# A helical minibinder on the surface of a PadR regulator

The surface this binder covers is mostly helical, with a central patch of proline, glycine and aromatic residues bordered by charged side chains. It belongs to a PadR family transcriptional regulator from Rhizobium, and the sequence used may be just one domain of that protein.

Target sequence: MFDYGELKILLVAMLAQRPSHGYELIKAIEERMQGRYSPSPGVIYPTLAWLDDMGYALVEEAIGGRKRYHLTPEGEAFFTANRSAAEELLSRSAPSENNGESIPDTLVQPMEKLSRAIRLRTRRGPLDEMTARKIAELIDAATNELEQT

The binder has 67 residues and meets this surface with its first and third helices.

Starting design: SAEEAALFAAFMRLVDYMRPVMEAKRRGDDRAFRIALRDLLAYAREKLSDDDYREFVENFYELNLKQ

Here is the predicted structure of the unmutated complex.
Amino acid sequence: MFDYGELKILLVAMLAQRPSHGYELIKAIEERMQGRYSPSPGVIYPTLAWLDDMGYALVEEAIGGRKRYHLTPEGEAFFTANRSAAEELLSRSAPSENNGESIPDTLVQPMEKLSRAIRLRTRRGPLDEMTARKIAELIDAATNELEQT
Amino acid sequence: SAEEAALFAAFMRLVDYMRPVMEAKRRGDDRAFRIALRDLLAYAREKLSDDDYREFVENFYELNLKQ
């Protein structure tokens, strides 16, 4: 749903609203997307590590040993410099008011899982022609089923 | 769920492993970097599924190491 640069800005925007644990950020994004998208810890925590390394966020242990992130002054400046992009990303994640146009969760989850799988596979190198054709045929078949309704 | 709680706890501990990698890289300490990275990857491989491990390693490298 979001590329690496977008995730950096999204997380900064969310931390500007309130200090948060990594789990809370994942759940807050999932709630904003009404379950259509739930970022994995495997992308969120490396992104938080980037914010920490850049000096944009600090992690502190809260009571009970849980780690909580908050923006530094440099992180606040980064948010301000990217406010337009941040607002666009937050509006993309906001709940839809159009009840008749939402995609059922039954379809959202597999679509995001497929998108992630393709992304991970292509990072390891190009798909061979036979595999790509086979995946494309499966997608076409699903499209044809949808169009018959 | 219990699976979500375990995964979250694993990533909370991964934060402790990620920081020394970043610090060693920043100061140019190649020996400390290799040791810290080995420790991070060993912990991640132990605690994460194959798919989660692969995703984590790719994202961590792309975001933090590749420049």

Every structure and every verdict on binding here comes from computation, not experiment. Each candidate adds swaps to the best design so far and is compared with it. Residues belong to the binder unless marked as the target's.

## The ends of the two contact helices

The first candidate combines p.Met22Ile and p.Leu63Gln. Met22, in helix 1, rests against target Asp53, and Leu63, in helix 3, against target Tyr4, Pro46 and Thr47. In predicted standing, this pair outperforms the starting design and is carried forward. Ile22 keeps the same partner. Gln63 leaves target Pro46 but stays against target Tyr4 and hydrogen-bonds to target Thr47. An amide may suit that hydroxyl, although neither swap is tested alone.

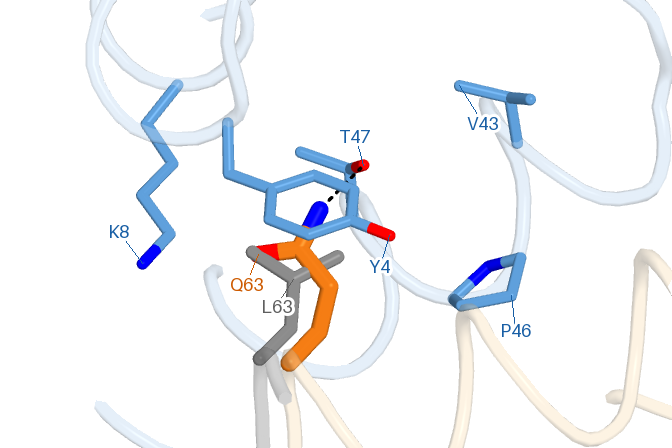
The swap p.Leu63Gln beside target Tyr4, Pro46 and Thr47, with the old side chain gray, the new one orange and target residues blue. Throughout, dashed lines are the polar contacts of just the one model drawn; a bond that most other predictions lack is treated as absent in the text.

## The aromatic face of helix 1

Next come p.Phe11Glu and p.Glu62Asp. Phe11 covers target Pro41, Gly42 and Tyr45, while Glu62 leans on target Tyr4. The model says these swaps greatly weaken the interface. Glu11 still touches target Tyr45 but turns to hydrogen-bond with the backbone of target Gly22 and Tyr23, and Asp62 has no lasting partner. The new bonds probably cannot repay the cost of putting a charge where a ring covered nonpolar surface.

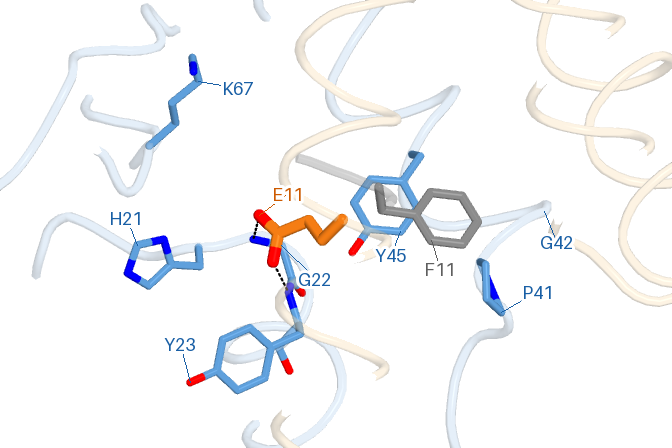
The swap p.Phe11Glu among target Gly22, Tyr23, Pro41, Gly42 and Tyr45.

Another candidate carries p.Phe8Trp, p.Arg19Glu and p.Glu55Ala. Phe8 nestles among target Tyr23, Ile26, Pro41 and Tyr45, Arg19 forms a salt bridge with target Asp52, and Glu55 hydrogen-bonds to target Ser40. The direction of predicted binding is steeply downward. No reliable bound arrangement emerges, so crowding by the indole, repulsion from target Asp52 and a lost hydrogen bond remain only possibilities.

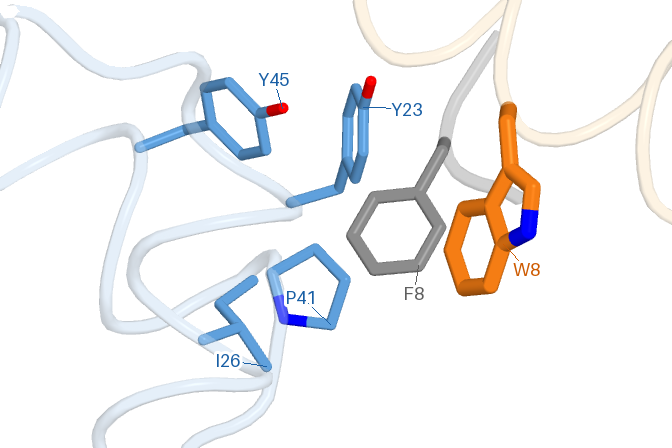
The swap p.Phe8Trp, overlaid on the earlier pose, with target Tyr23, Ile26, Pro41 and Tyr45.

Consider p.Phe11Trp with p.Glu62Pro, which replace the ring on target Pro41, Gly42 and Tyr45 and the glutamate on target Tyr4. Relative to the best design so far, computed affinity is sharply lowered. The binder cannot be placed with confidence. Proline may distort helix 3, since it cannot donate a backbone hydrogen bond, and tryptophan may be too broad for its site.

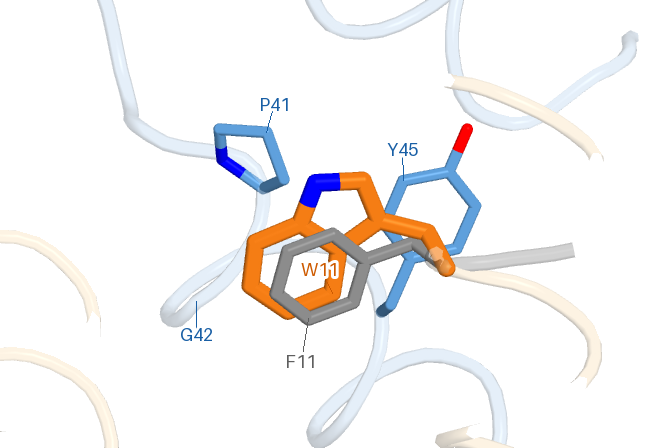
The swap p.Phe11Trp with target Pro41, Gly42 and Tyr45.

## Helix 3 and the charged margins

The following candidate changes two residues at the fringe: p.Glu58Tyr replaces one that grazes target Tyr4, and p.Asn64His one that now only brushes target Pro46, Ala49 and Trp50. The pair is worth a look because it improves predicted binding, and both swaps are kept. Tyr58 reaches target Arg123. His64 hydrogen-bonds to the backbone of target Pro46 and lies against target Ala49 and Trp50. One or both rings plausibly fill out a loose edge of the interface.

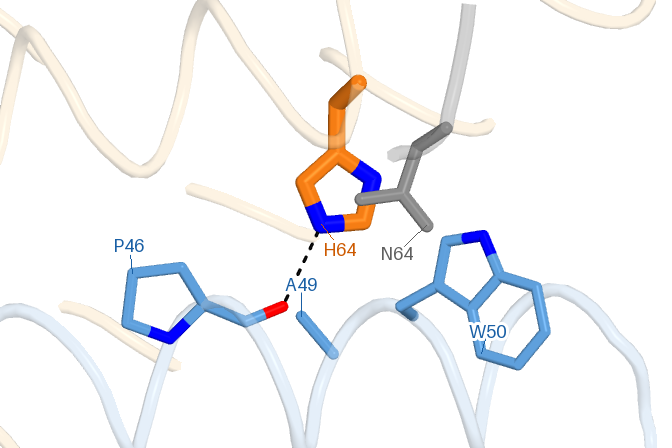
The swap p.Asn64His beside target Pro46, Ala49 and Trp50.

In helix 1, p.Leu7Met and p.Arg26His alter a nonpolar contact with target Pro41 and a salt bridge to target Asp53. This set underperforms the best design so far by a wide computed margin. Met7 makes no persistent contact, and His26 hardly reaches the aspartate. Histidine, shorter and mostly neutral, is probably a poor substitute for arginine, though either loss could matter.

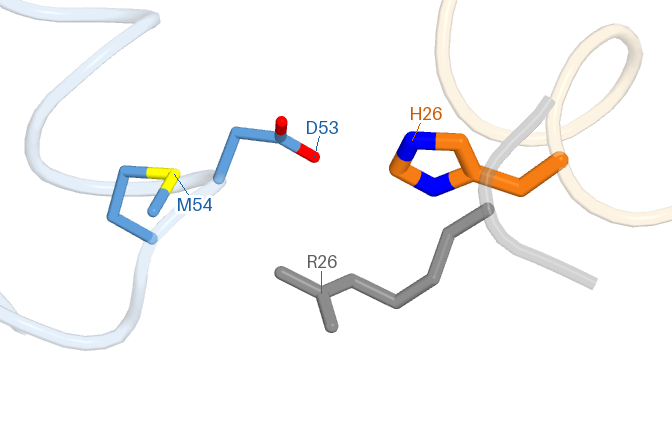
The swap p.Arg26His near target Asp53 and Met54.

Back in helix 3, p.Arg54Glu accompanies p.Gln63Leu. Arg54 sits against the like-charged target Arg124, and Gln63 touches target Tyr4 and bonds to target Thr47. According to the model, the interface is much weakened. Glu54 gains a salt bridge to target Arg124, and Leu63 trades the hydrogen bond for contact with target Pro46 and Trp50, changes that do not readily explain the fall. The binder may have shifted, because Leu7 and Phe8 lose target Pro41 and Phe11 loses target Gly42.

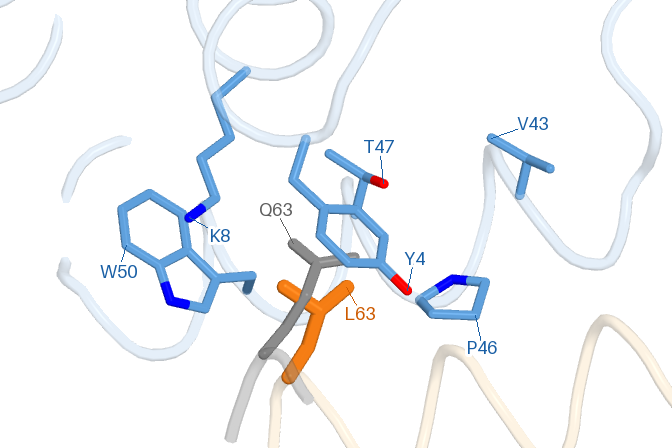
The swap p.Gln63Leu with target Tyr4, Pro46, Thr47 and Trp50.

## The patch around target Gly42 and Pro46

One candidate pairs p.Arg26His with p.Asn59Gln. Arg26 bridges to target Asp53, while Asn59 hydrogen-bonds to target Tyr4 and the backbone of target Gly42, and touches target Val43 and Pro46. Predicted binding moves far downward, with no trustworthy complex to inspect. An extra methylene could push the amide past its partners, but His26 also featured in an earlier large loss.

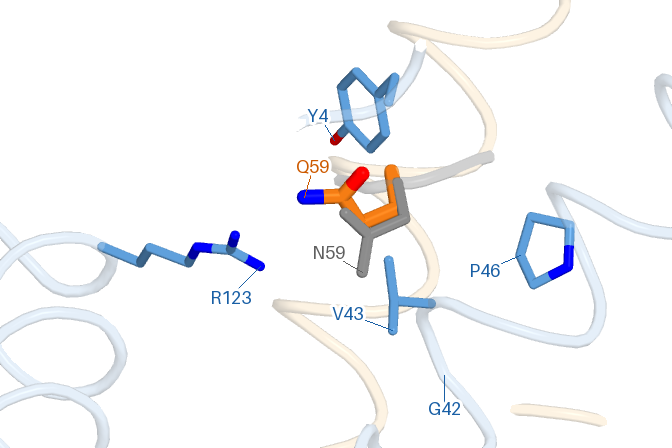
The swap p.Asn59Gln, overlaid on the earlier pose, with target Tyr4, Gly42, Val43 and Pro46.

Now consider p.Phe56Trp and p.Phe60Tyr. Phe56 presses on target Pro46, which Phe60 only skims. Expected affinity is much lower than for the best design so far, and the binding geometry is uncertain. Larger, more polar rings may fit poorly against the proline or disturb the binder's own core.

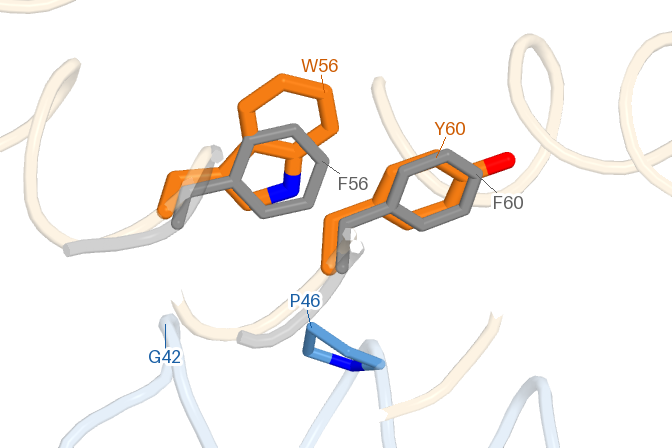
The swaps p.Phe56Trp and p.Phe60Tyr, overlaid on the earlier pose, with target Gly42 and Pro46.

The swaps p.Phe8Trp and p.Asn59Met change the ring beside target Tyr23 and Ile26 and the amide bonded to target Tyr4 and Gly42. They merit attention because they severely impair modelled binding, leaving no dependable pose. Methionine cannot reproduce the amide's hydrogen bonds, but the bulk of Trp8 could equally be responsible.

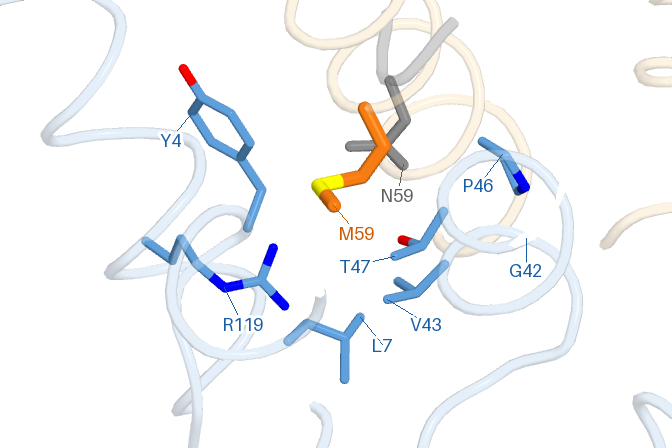
The swap p.Asn59Met among target Tyr4, Gly42, Val43 and Pro46.

With p.Phe8Tyr and p.Phe60Tyr, a hydroxyl is added both to the ring against target Tyr23, Ile26 and Pro41 and to the ring near target Pro46. In predicted standing, the set falls far below the best design so far. The model settles on no convincing complex. Burying a hydroxyl without a partner is costly, and that could apply at either site.

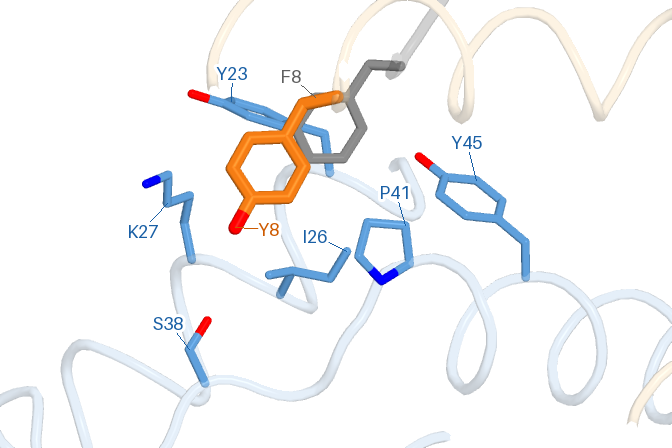
The swap p.Phe8Tyr with target Tyr23, Ile26, Pro41 and Tyr45.

## Polar contacts at target Ser40 and Asp53

The next candidate brings p.Arg26Lys, p.Arg54Tyr and p.Glu55Asp. Arg26 pairs with target Asp53, Arg54 adjoins target Arg124, and Glu55 engages target Ser40, Arg119 and Leu120. The model says this combination weakens the interface. Lys26 keeps the salt bridge, Tyr54 makes a backbone hydrogen bond with target Arg123, and Asp55 keeps both polar partners while losing target Leu120. Val15 also leaves target Lys67, but the contacts offer no clear cause.

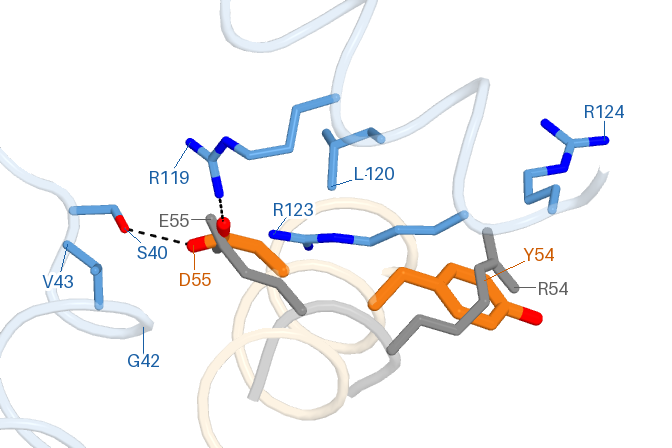
The swaps p.Glu55Asp and p.Arg54Tyr with target Ser40, Arg119, Leu120, Arg123 and Arg124.

Three aspartates arrive together in p.Met12Asp, p.Glu23Asp and p.Glu55Asp. Met12 lies against target Arg66, Glu23 has no regular partner, and Glu55 meets target Ser40, Arg119 and Leu120. The direction of predicted binding is upward, and all three are carried forward. Asp12 hydrogen-bonds to target Tyr45 and touches target Arg66 and Lys67. Asp23 sits near the like-charged target Asp53, and Asp55 retains only target Ser40. An acid beside two basic residues makes Asp12 a plausible contributor, but no candidate isolates it.

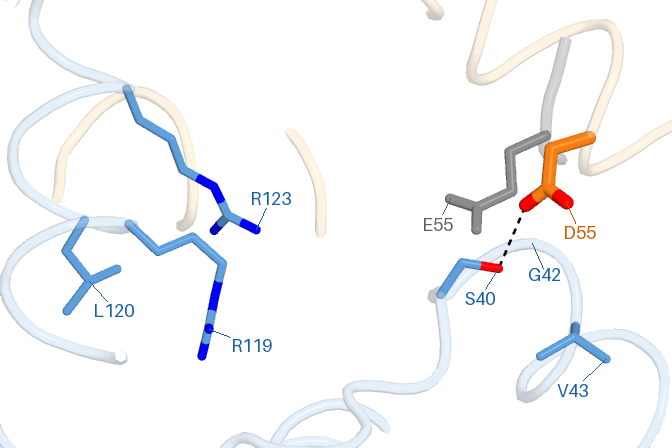
The swap p.Glu55Asp with target Ser40, Arg119 and Leu120.

## The rings of target Tyr4, Tyr45 and Trp50

Take p.Glu62Ser with p.Gln63Val. Both old residues touch target Tyr4, and Gln63 also meets target Pro46 and bonds to target Thr47. Predicted affinity is neither clearly raised nor lowered, so the swaps are not kept. Both new residues still contact target Tyr4, and Val63 adds target Trp50 while giving up target Pro46 and Thr47. The glutamine's hydrogen bond therefore appears replaceable.

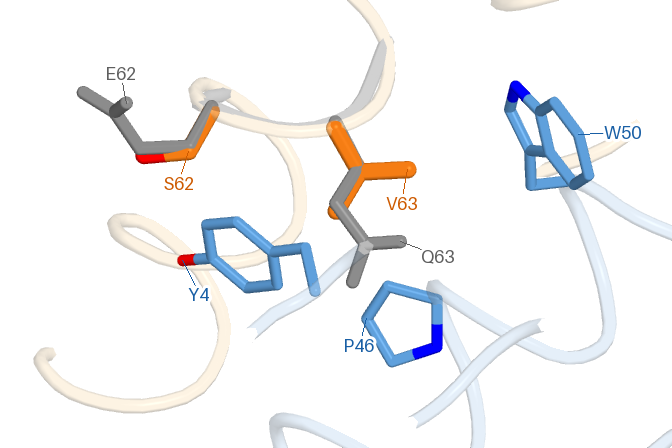
The swaps p.Gln63Val and p.Glu62Ser with target Tyr4, Pro46 and Trp50, the old binder overlaid on the new pose.

In helix 1, p.Phe11Lys replaces the ring over target Pro41, Gly42 and Tyr45, and p.Asp16Glu lengthens the acid paired with target Lys67. The pair is instructive because it greatly impairs computed binding. Glu16 keeps the salt bridge but approaches the like-charged target Glu61. Lys11 no longer covers target Gly42, Leu7 and Phe8 lose target Pro41, and Val15 loses target Tyr45. A flexible, charged chain probably supports this nonpolar cluster less well than a flat ring.

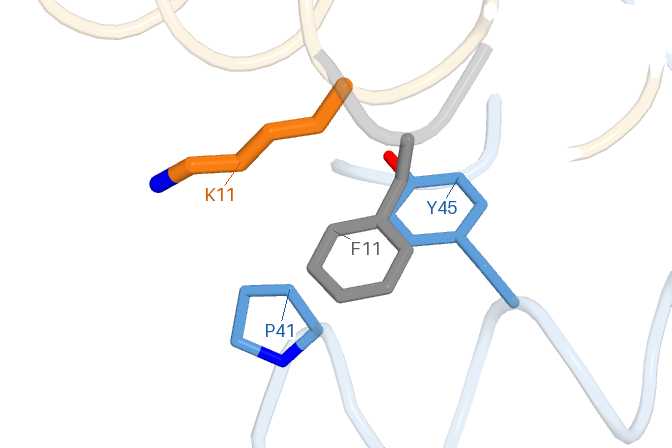
The swap p.Phe11Lys with target Pro41 and Tyr45, the old binder overlaid on the new pose.

The swaps p.Tyr58Glu and p.His64Asn restore two starting residues. Tyr58 by now only grazes target Tyr4, while His64 contacts target Pro46, Ala49 and Trp50. In the prediction, this set roughly matches the best design so far, which stays unchanged. Asn64 keeps only the hydrogen bond to the backbone of target Pro46, and Glu58 makes glancing contacts. The earlier advantage of the two rings seems to depend on the surrounding sequence.

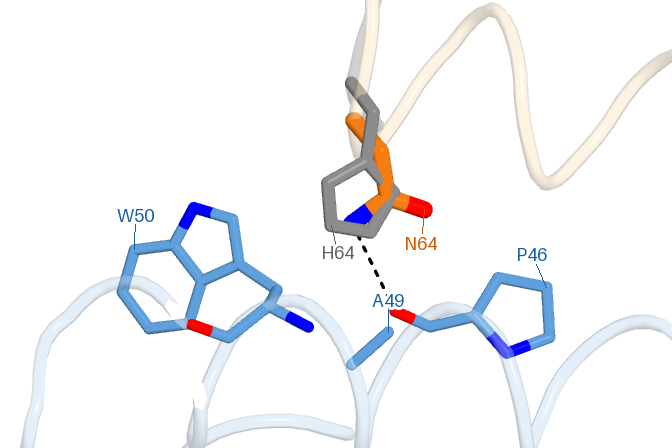
The swap p.His64Asn with target Pro46, Ala49 and Trp50, the old binder overlaid on the new pose.

## The interface as a whole

The best design overall is the candidate with three new aspartates. It carries p.Met12Asp, p.Met22Ile, p.Glu23Asp, p.Glu55Asp, p.Glu58Tyr, p.Leu63Gln and p.Asn64His. Its complex is modelled with confidence, and its predicted binding is far better than that of the starting design.

Final design: SAEEAALFAAFDRLVDYMRPVIDAKRRGDDRAFRIALRDLLAYAREKLSDDDYRDFVYNFYEQHLKQ

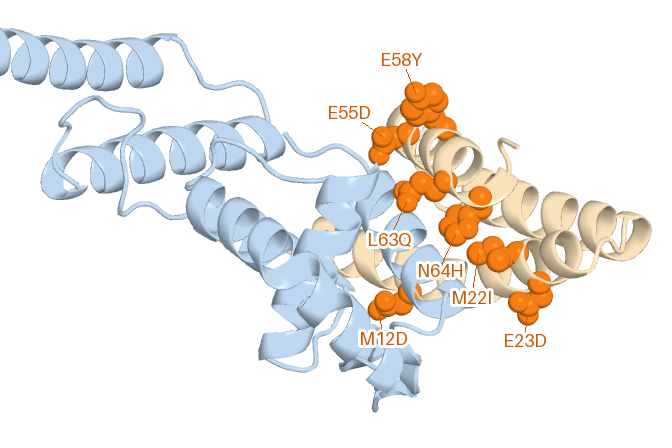
The whole final complex, with the target pale blue, the binder pale orange and side chains that differ from the start as orange spheres.

The predictions favor a closely fitted nonpolar center: Leu7, Phe8 and Phe11 around target Pro41, and Phe56 on target Pro46 with Phe60 nearby. They also favor the short amide of Asn59, bonded to target Tyr4 and Gly42. Every candidate that changes one of these residues fares far worse, though always with another swap present.

Around that center, the favored design complements the target's charges, with Glu4 at target Lys27, Asp12 and Asp16 near target Lys67, and Arg19 and Arg26 at target Asp52 and Asp53. Either acid at position 55 can hydrogen-bond to target Ser40. The end of helix 3 allows more freedom, accepting Ser62 with Val63, or Glu58 with Asn64.

The predictions argue against enlarging the central phenylalanines or giving them hydroxyls, placing a charge at position 11, lengthening Asn59, using histidine at position 26 or putting proline in helix 3. They also caution against valuing a new salt bridge at the rim when it comes with lost packing at the center.